# Side-chain swaps in a minibinder against a GGDEF domain-containing protein

The target is a GGDEF domain-containing protein from Halanaerobium saccharolyticum.

Target sequence: MPENLNTEINNFFQADITDNPADILESNKLCRGETFECGPMTFSSIYSLEKRRSKRNNKDIYLVHLKINGTPSPDKLTKAEKILRNTVNKNLRENDVITRWKPRYYLILLVDIVPAVVDKILKRIRNIYNDNFPPAETSISYSYQKI

Starting binder: NSKKPIPNEDESPAERAESLRMIEAMARAMDAEALEIPLNILIKFGIGDEEELEILRRALEEKKRRERERNQ

Predicted structure:
């Protein structure tokens, strides 16, 4: 059962903070739509922050797991991971966060998304990835859950 | 259930070693409160194997023990 939230700290966050994580990421990247890629420890910190914010604001935030399947050689796996990261970067927004949790396993945090769109975007990423490879060689699978 | 089994889920020994190195680095660098986050994520998605979970659980228990001793 998820933890019931009864904390009300919205005045603290609204009054003095002009630098939310999304604005900071957009500004620092000088980017045109690049998803924020970070290490697993930074991802865990962002996850914890966004989980607390989602409860306070009643916003839906999604944790996504993407996995590369197949038995590619080390060189092919490196190429496949680069293709996956590039595909994610082109199809998600700069507010979203991605980390390589371990080889083949990626976590994504979707922070400003309509629930009905989540599966559509992930299917699009899968389809674009699959277009780069013979189906029997490699594929991706995914799962997601609301946090 | 909309998920289907993943065919040919073969992790090479080199991938396994890198996975364990990354898990061990997290276990070393993070304090007890922070370490619960990766442990919970691995459990939620079922993406941690028994050895990875055990490394994180042992590290979490040890760090909590040291924090209790330091506070008292």
């Amino acid at each position: 059962m998820p933890e019931n939230l009864n904390t009300e700290i919205n005045n603290f966050f609204q009054a003095d903070i002009t630098d939310n994580p999304a604005d900071i990421l957009e500004s620092n990247k000088l980017c045109r739509g690049e998803t924020f890629e970070c290490g697993p420890m930074t991802f865990s910190s962002i996850y914890s922050l966004e989980k607390r914010r989602s409860k306070r604001n009643n916003k839906d935030i999604y944790l996504v797991h993407l996995k590369i399947n197949g038995t590619p050689s080390p060189d092919k796996l490196t190429k496949a991971e680069k293709i996956l990261r590039n595909t994610v970067n082109k199809n998600l927004r700069e507010n979203d966060v991605i980390t390589r949790w371990k080889p083949r396993y990626y976590l994504i945090l979707l922070v400003d998304i309509v629930p009905a769109v989540v599966d559509k975007i992930l299917k699009r990423i899968r389809n674009i990835y699959n277009d780069n490879f013979p189906p029997a060689e490699t594929s991706i699978s995914y799962s997601y859950q609301k946090i | 259930n909309s998920k289907k089994p993943i065919p040919n889920e073969d992790e090479s020994p080199a991938e396994r070693a890198e996975s364990l190195r990354m898990i061990e680095a997290m276990a070393r660098a993070m304090d007890a409160e922070a370490l619960e986050i990766p442990l919970n994520i691995l459990i939620k998605f079922g993406i941690g194997d028994e050895e990875e979970l055990e490394i994180l659980r042992r590290a979490l228990e040890e760090k909590k023990r040291r924090e209790r001793e330091r506070n008292q």

Every structure and every effect on binding described here comes from computation, with no experiment behind it.

## N8L + K44L + I47V

All three swaps fall in binder loops. Asn8 has no steady partner, Lys44 rests on target Gln145, and Ile47 lies against target His65 and Tyr105, with a backbone hydrogen bond to Lys102.

If these swaps are made, the binder is predicted to bind worse, so the starting sequence remains the working design. Leu44 and Val47 keep the old contacts and Leu8 finds none, but binder Phe45 loses touch with target Gln145. Changing its neighbours may nudge the ring.

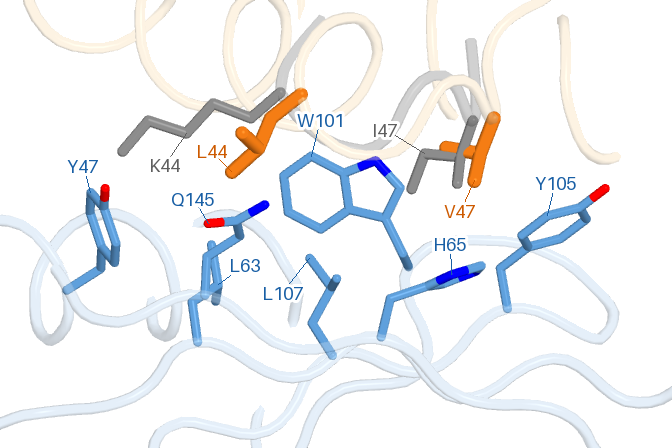
I47V and K44L, with old side chains in gray, new ones in orange, and target residues including His65, Tyr105 and Gln145 in blue. In every panel, a dashed line is a polar contact in that particular model; the discussion ignores those that don't recur across predictions.

## M26D + I37T + F45L

Binder Met26, in helix 1, touches target Pro40 and Trp101. Ile37, in helix 2, meets target Ser44 and Tyr47, while the binder's Phe45 covers target Leu63, Val64, His65, Leu107, Ser143 and Gln145.

The combined change sharply decreases predicted affinity, and the mutant cannot be placed reliably on the target. Trimming nonpolar surface in several places may be responsible, but no single swap can be blamed.

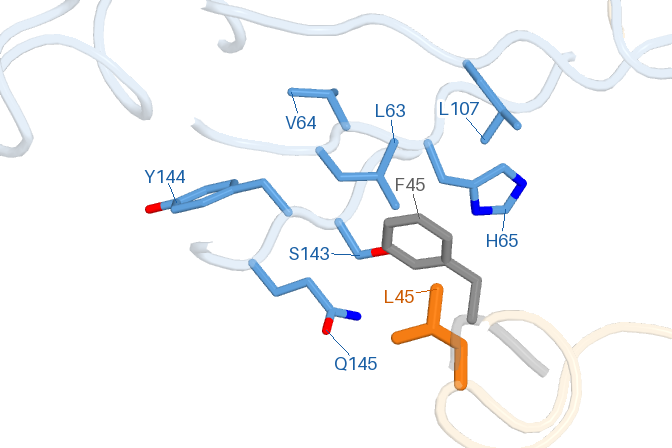
F45L overlaid on the earlier pose, near target Leu63, His65 and Leu107.

## P38L + K44P + F45P

Pro38, in the binder's second helix, sits against target Trp101. In the following loop, Lys44 and Phe45 share target Gln145, and Phe45 also covers the patch around target Leu63.

This mutant's modelled grip loosens greatly, leaving no trustworthy structure to inspect. Consecutive prolines restrict the backbone and remove its amide hydrogens, which might distort the loop.

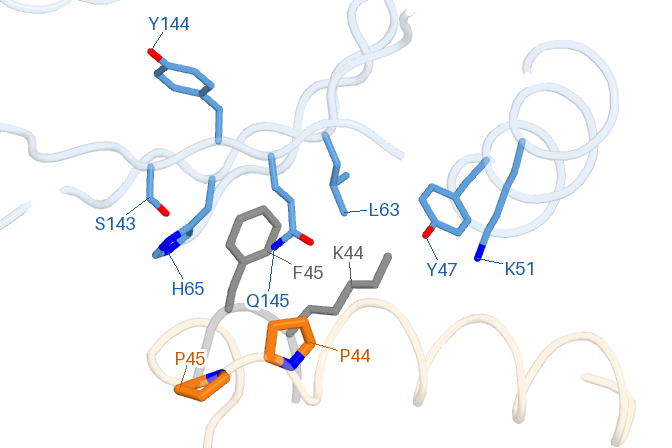
F45P and K44P superimposed on the earlier pose, with target Leu63, His65 and Gln145.

## N8D + D10F

In the binder's opening loop, Asn8 makes no lasting contact and Asp10 leans on target Thr71.

With these swaps, the binder is expected to bind worse. Asp8 gains a salt bridge to target Lys67, but Phe10 finds no steady partner, and binder Glu15 no longer nestles against target Arg104. An exposed charge pair probably pays too little to cover those losses.

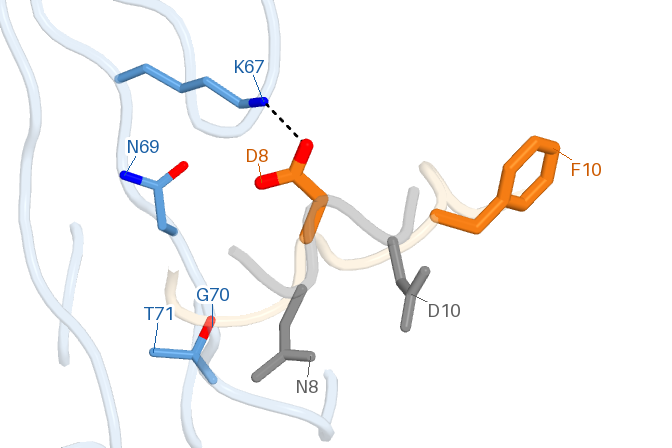
N8D and D10F beside target Lys67, Asn69, Gly70 and Thr71.

## E15R + P38L + E52A

Binder Glu15, in helix 1, touches target Leu77 and Pro103 and forms a salt bridge with Arg104. Glu52, in helix 3, pairs with target Lys102, and binder Pro38 contacts target Trp101.

Together the swaps cut computed affinity steeply, and no dependable binding mode emerges. A plausible cause is that neither salt bridge can form, while Arg15 would bring positive charge toward a target arginine.

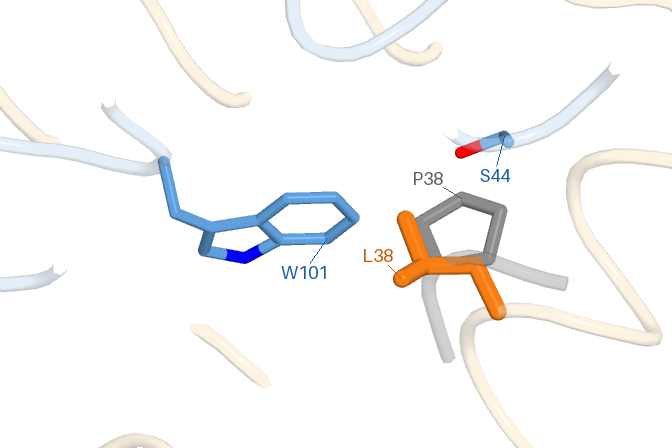
P38L placed on the earlier pose, next to target Ser44 and Trp101.

## E9A + E15Q + P38K

The binder's Glu9 is a loop residue without a regular partner. Its Glu15 pairs with target Arg104, and its Pro38 meets target Trp101.

The predicted grip becomes much looser, and the binder's position is uncertain. Glutamine keeps glutamate's size but cannot make a salt bridge. Each swap also makes the binder more positive, which may suit the target's Arg100, Lys102 and Arg104 poorly.

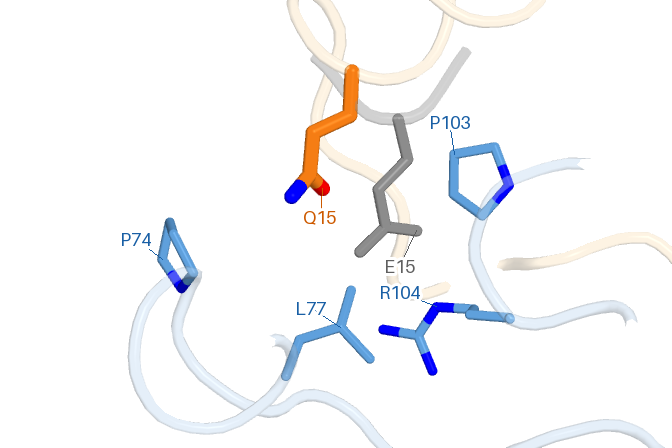
E15Q mapped onto the earlier pose, among target Leu77, Pro103 and Arg104.

## E9R + I37S + P38G

Along with the unengaged Glu9, this mutant changes adjacent residues in binder helix 2: Ile37, on target Ser44 and Tyr47, and Pro38, on target Trp101.

If all three are swapped, predicted binding is far worse, with no convincing complex. Serine and glycine offer little surface to bury, and glycine can destabilize a helix, though the charge reversal could also contribute.

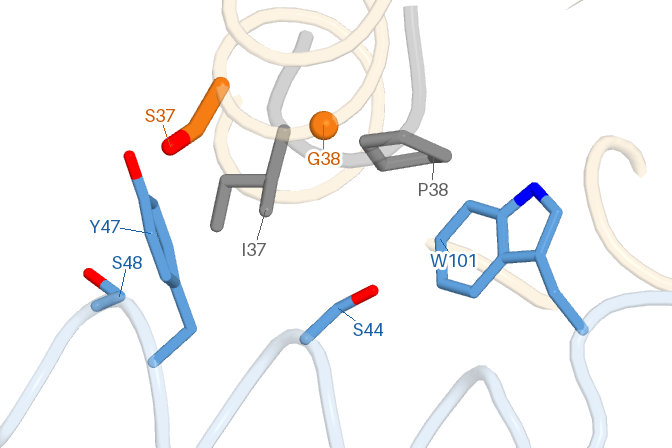
I37S and P38G overlaid on the earlier pose, facing target Ser44, Tyr47 and Trp101.

## A29R + I41L + K44Y

Binder Ala29, in helix 1, touches target Met41. Binder Ile41, in helix 2, fits against target Leu63, Trp101 and Leu107, and binder Lys44 reaches target Gln145.

The change decreases the binder's computed affinity. Arg29 still touches Met41 and Tyr44 adds a hydrogen bond to Gln145, but Leu41 misses Leu107 and binder Phae45 loses Gln145. Leucine's different branching may fit this hydrophobic patch less well, and the tyrosine may compete with Phe45.

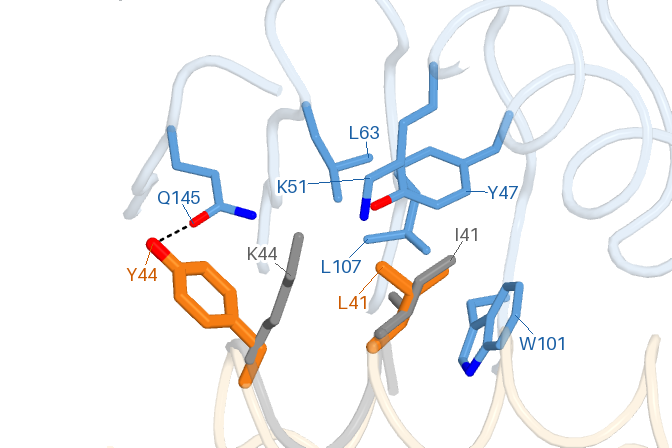
I41L and K44Y with target Leu63, Trp101, Leu107 and Gln145.

## I6L + P7F + E9R

Ile6, Pro7 and Glu9 all belong to the binder's opening loop, and none holds a steady contact with the target.

The mutant's grip is predicted to loosen drastically, and its placement is unresolved. The old contacts do not explain this; altered loop shape or charge is only a guess.

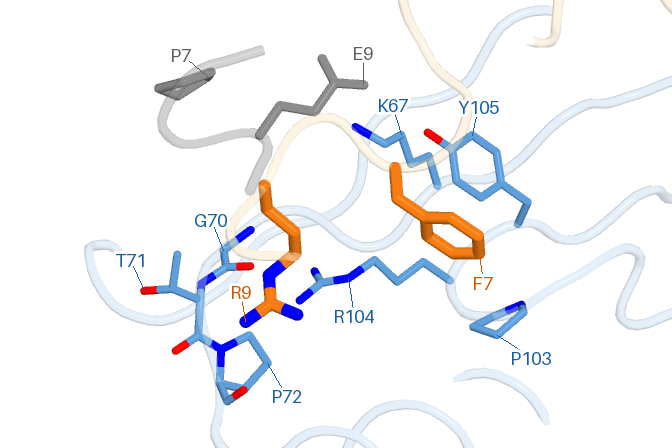
E9R and P7F set on the earlier pose, near target Lys67, Arg104 and Tyr105.

## E15W + I41Y

Binder Glu15 supplies the salt bridge to target Arg104, while binder Ile41 sits among target Leu63, Trp101 and Leu107.

With aromatics at both positions, the binder is expected to bind far worse. No reliable arrangement is found. Tryptophan cannot replace the charge pair, and tyrosine may be too long and polar for the isoleucine's place.

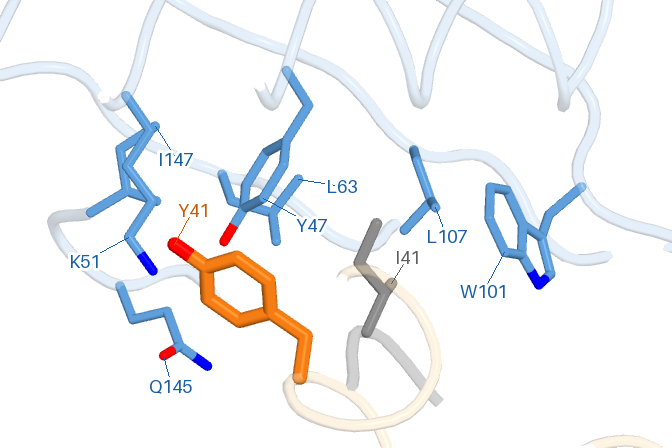
I41Y superimposed on the earlier pose, amid target Tyr47, Leu63, Trp101 and Leu107.

## K3Y + I47Q

Lys3, near the binder's N terminus, has no stable partner. Binder Ile47 lies on target His65 and Tyr105 and makes a backbone hydrogen bond to Lys102.

This pair of swaps lowers predicted affinity. Tyr3 stays unengaged. Gln47 keeps both packing partners and hydrogen-bonds to Tyr105, but the bond to Lys102 disappears, and binder Phe45 comes away from target Leu63, Val64 and Leu107. The polar side chain may draw the loop into a poorer position.

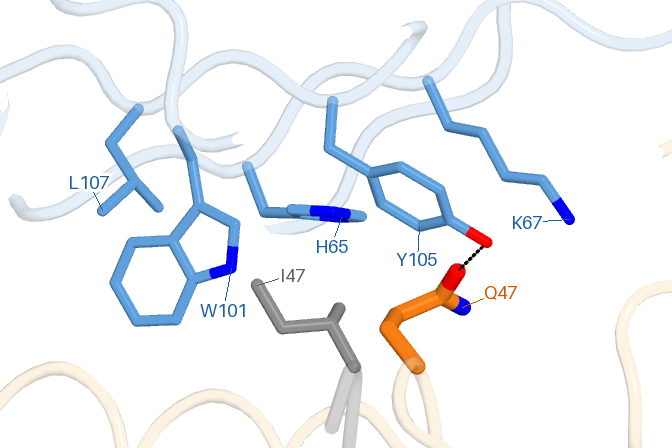
I47Q alongside target His65, Trp101, Tyr105 and Leu107.

## P7S + S19N + M26Q

Binder Pro7 has no consistent contact. In helix 1, Ser19 touches target Lys102, and Met26 lies against target Pro40 and Trp101.

The modelled grip slackens greatly, and new contacts cannot be assigned with confidence. A floppier loop, crowding at position 19 or changed packing at 26 could each play a part.

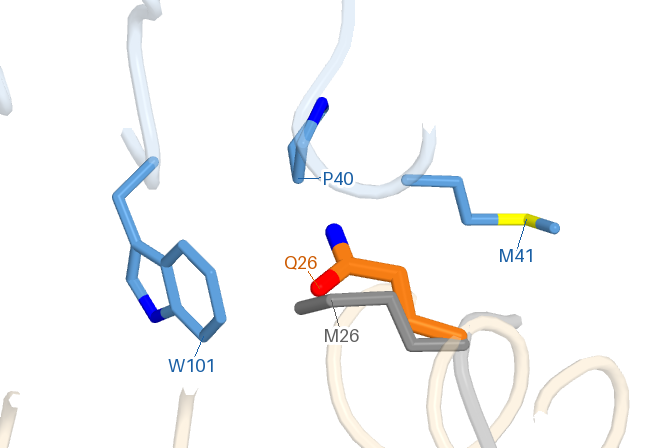
M26Q near target Pro40, Met41 and Trp101.

## N8G + I37T + N40E

Neither Asn8 in the binder's opening loop nor Asn40 in its second helix has a steady partner. Binder Ile37 rests on target Ser44 and Tyr47.

If these swaps are made, the binder is predicted to bind better, and all three enter the working design. Glu40 forms a salt bridge with target Lys51 and both touches and hydrogen-bonds to target Tyr47, which binder Ile41 now reaches too. Thr37 keeps the old contacts, and Gly8 makes a backbone hydrogen bond to target Tyr105, although binder Asp10 leaves target Thr71.

An acid that engages both a lysine and a tyrosine is an attractive explanation, but glycine's flexibility may help as well.

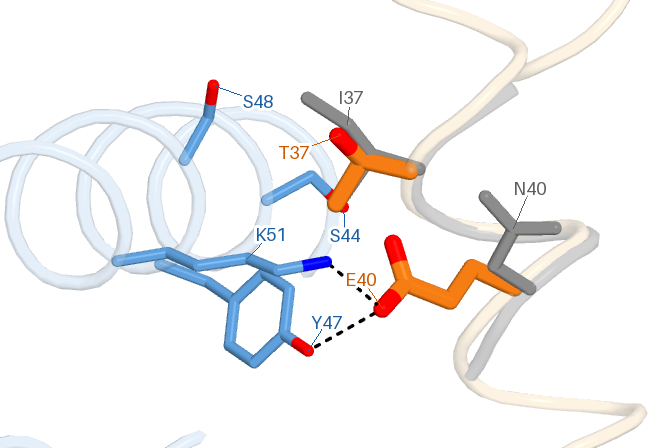
I37T and N40E facing target Ser44, Tyr47, Ser48 and Lys51.

## E15Q + I47Y

In the new working design, Glu15 still contacts target Leu77, Pro103 and Arg104, and Ile47 still lies on target His65 and Tyr105.

The change greatly decreases computed affinity. Gln15 retains only Pro103, losing the salt bridge. The binder's new Tyr47 adds target Trp101 and Leu107, and its Met22 gains contact with Trp101. However, binder Phe45 loses target Val64 and Leu107, and binder Asp10 loses a hydrogen bond to the backbone of target Gly70. The extra aromatic packing apparently cannot offset the missing charge pair and disturbed neighbours.

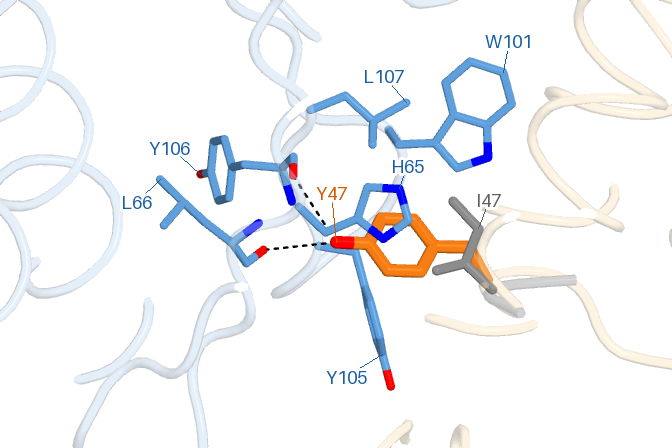
I47Y, with the old binder laid onto the new pose, by target His65, Trp101, Tyr105 and Leu107.

## I23V + E52R

Ile23, in binder helix 1, has no persistent contact, whereas binder Glu52 forms the salt bridge to target Lys102.

This mutant's predicted grip is far looser, with no credible bound structure. Arginine would replace attraction to the lysine with repulsion, a likelier cause than the modest trim at position 23, though the two are not separated.

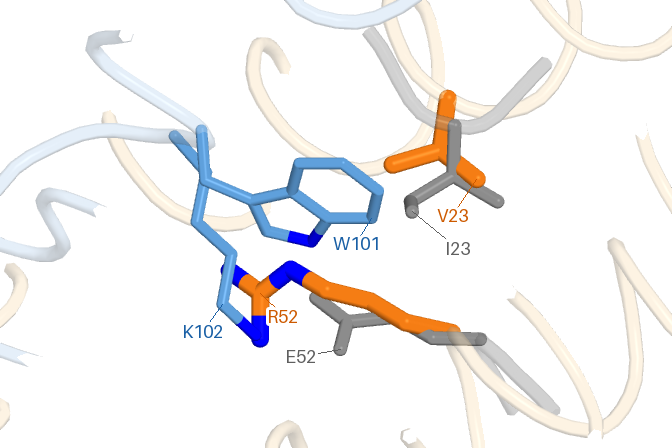
E52R and I23V placed on the earlier pose, beside target Trp101 and Lys102.

## P7V + P38L + F45P

Binder Pro7 now grazes target Tyr105. The binder's Pro38 sits on target Trp101, and its Phe45 spans the patch around target Leu63, His65 and Leu107.

With these swaps, predicted binding is far worse, and the binder has no well-defined position. Removing two prolines and adding another changes backbone preferences as well as packing, which this sequence may not accommodate.

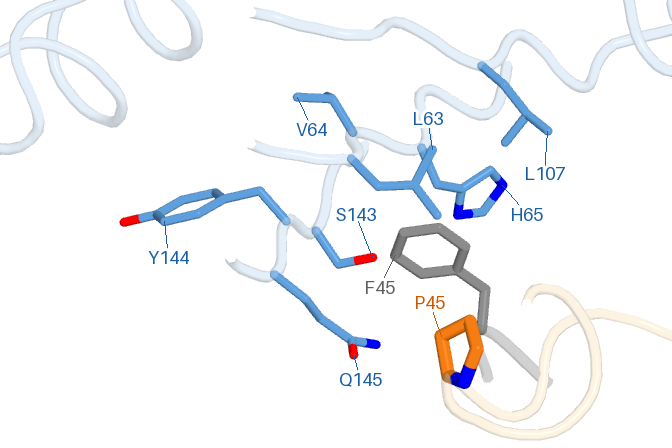
F45P overlaid on the earlier pose, against target Leu63, His65, Leu107 and Gln145.

## L42V + G48A

Leu42, in binder helix 2, contacts target Trp101. Gly48, in the loop after it, only brushes target Lys102.

The change increases the binder's predicted affinity, and both swaps join the working design. Val42 stays on Trp101, Ala48 still only skims Lys102, and binder Ile47 now reaches Trp101 too. The smaller valine may make room while alanine steadies the loop, but neither is tested alone.

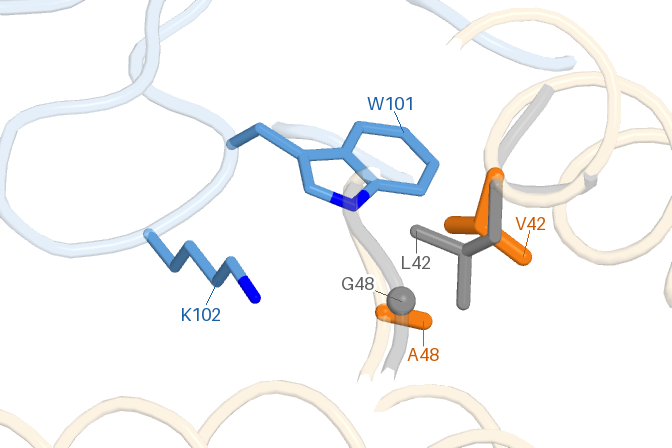
L42V and G48A next to target Trp101 and Lys102.

## S2Q + M30W + T37Y

Binder Ser2 has no regular partner. Met30, in the loop after helix 1, touches target Met41, and binder Thr37 meets target Ser44 and Tyr47.

The computed grip loosens sharply. Gln2 remains unengaged, Trp30 spreads over target Pro40, Met41 and Ser44, and Tyr37 lies on target Tyr47 and Ser48. Meanwhile binder Met26 loses target Pro40, and binder Ala29 loses target Met41. The large rings may make their own contacts while propping the end of helix 1 away.

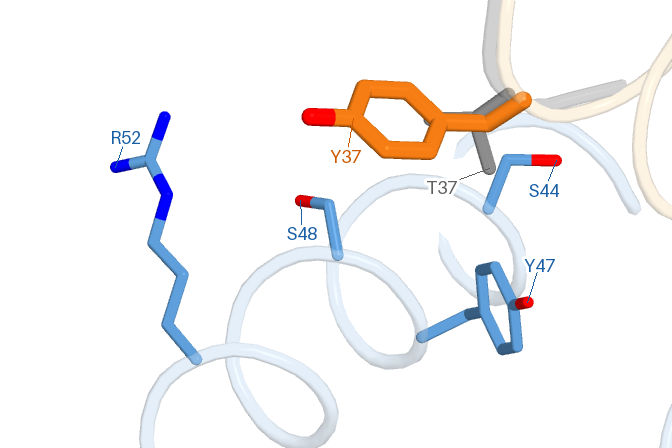
T37Y with target Ser44, Tyr47, Ser48 and Arg52.

## M26D + P38L + F45P

In the working design, Met26 touches target Pro40, Met41 and Trp101. Binder Pro38 also meets Trp101, and binder Phe45 covers the surface around target Leu63, His65, Leu107 and Gln145.

If these swaps are made, the binder is expected to bind better, so all three are kept. Asp26 retains only Pro40, Leu38 just brushes target Pro40 and Ser44, and Pro45 hardly reaches Gln145.

The binder also shifts on the target. Its Met22 gains packing against target Trp101 and Pro103, while its Glu15 leaves target Leu77, and its Glu18 loses target Pro103 and a salt bridge to Arg100. Binder Arg16 ends up near the like-charged target Lys102.

These contacts do not readily explain the gain, which may come from the new seating as a whole. Each swap has appeared in mutants predicted to bind far worse, so its effect seems to depend on the surrounding sequence.

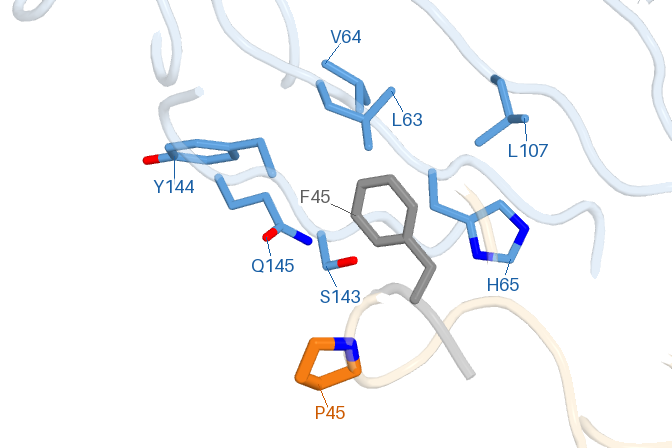
F45P shown with target Leu63, His65, Leu107 and Gln145.

## The resulting design and what the target wants

The best design carries N8G + M26D + I37T + P38L + N40E + L42V + F45P + G48A. It is predicted to bind far better than the start, and its interface is modelled with confidence.

Final binder: NSKKPIPGEDESPAERAESLRMIEADARAMDAEALETLLEIVIKPGIADEEELEILRRALEEKKRRERERNQ

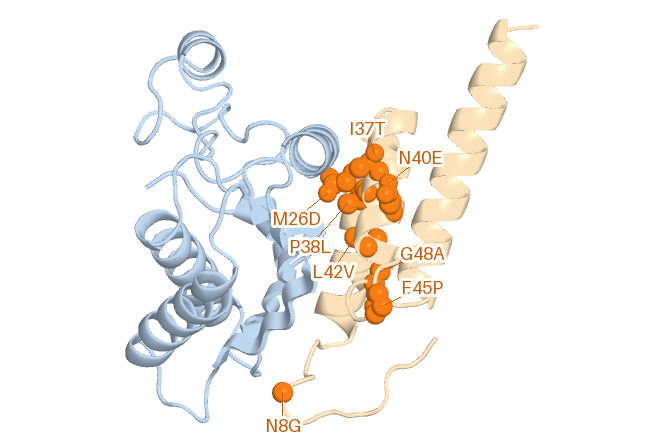
The whole final complex, with the target in pale blue, the binder in pale orange and side chains that differ from the start as orange spheres.

The predictions favor a hydrophobic centre made of small and medium side chains. Binder Met22, Ile23, Val42, Ile47 and Ala48 gather around target Trp101, while binder Ile41 fits against target Phe43, Tyr47, Leu63 and Leu107. To one side, binder Met30 covers target Pro40 and Met41.

Around that centre they favor acids facing the target's bases: Glu15 with Arg104, Glu40 with Lys51, and Glu52 with Lys102. Compact residues add hydrogen bonds, from binder Thr37 to target Ser48, from binder Asp10 to the backbone of target Gly70, and from the backbone of binder Gly46 to target His65.

They disfavor removing or reversing the charge at binder positions 15 and 52, replacing the isoleucines at 41 and 47, and putting large aromatics at 30 and 37 together. All of this evidence comes from combined swaps. Positions 26, 38 and 45 are best judged as a group in their current background, since even the broad contact made by Phe45 can be given up when the modelled binder settles differently.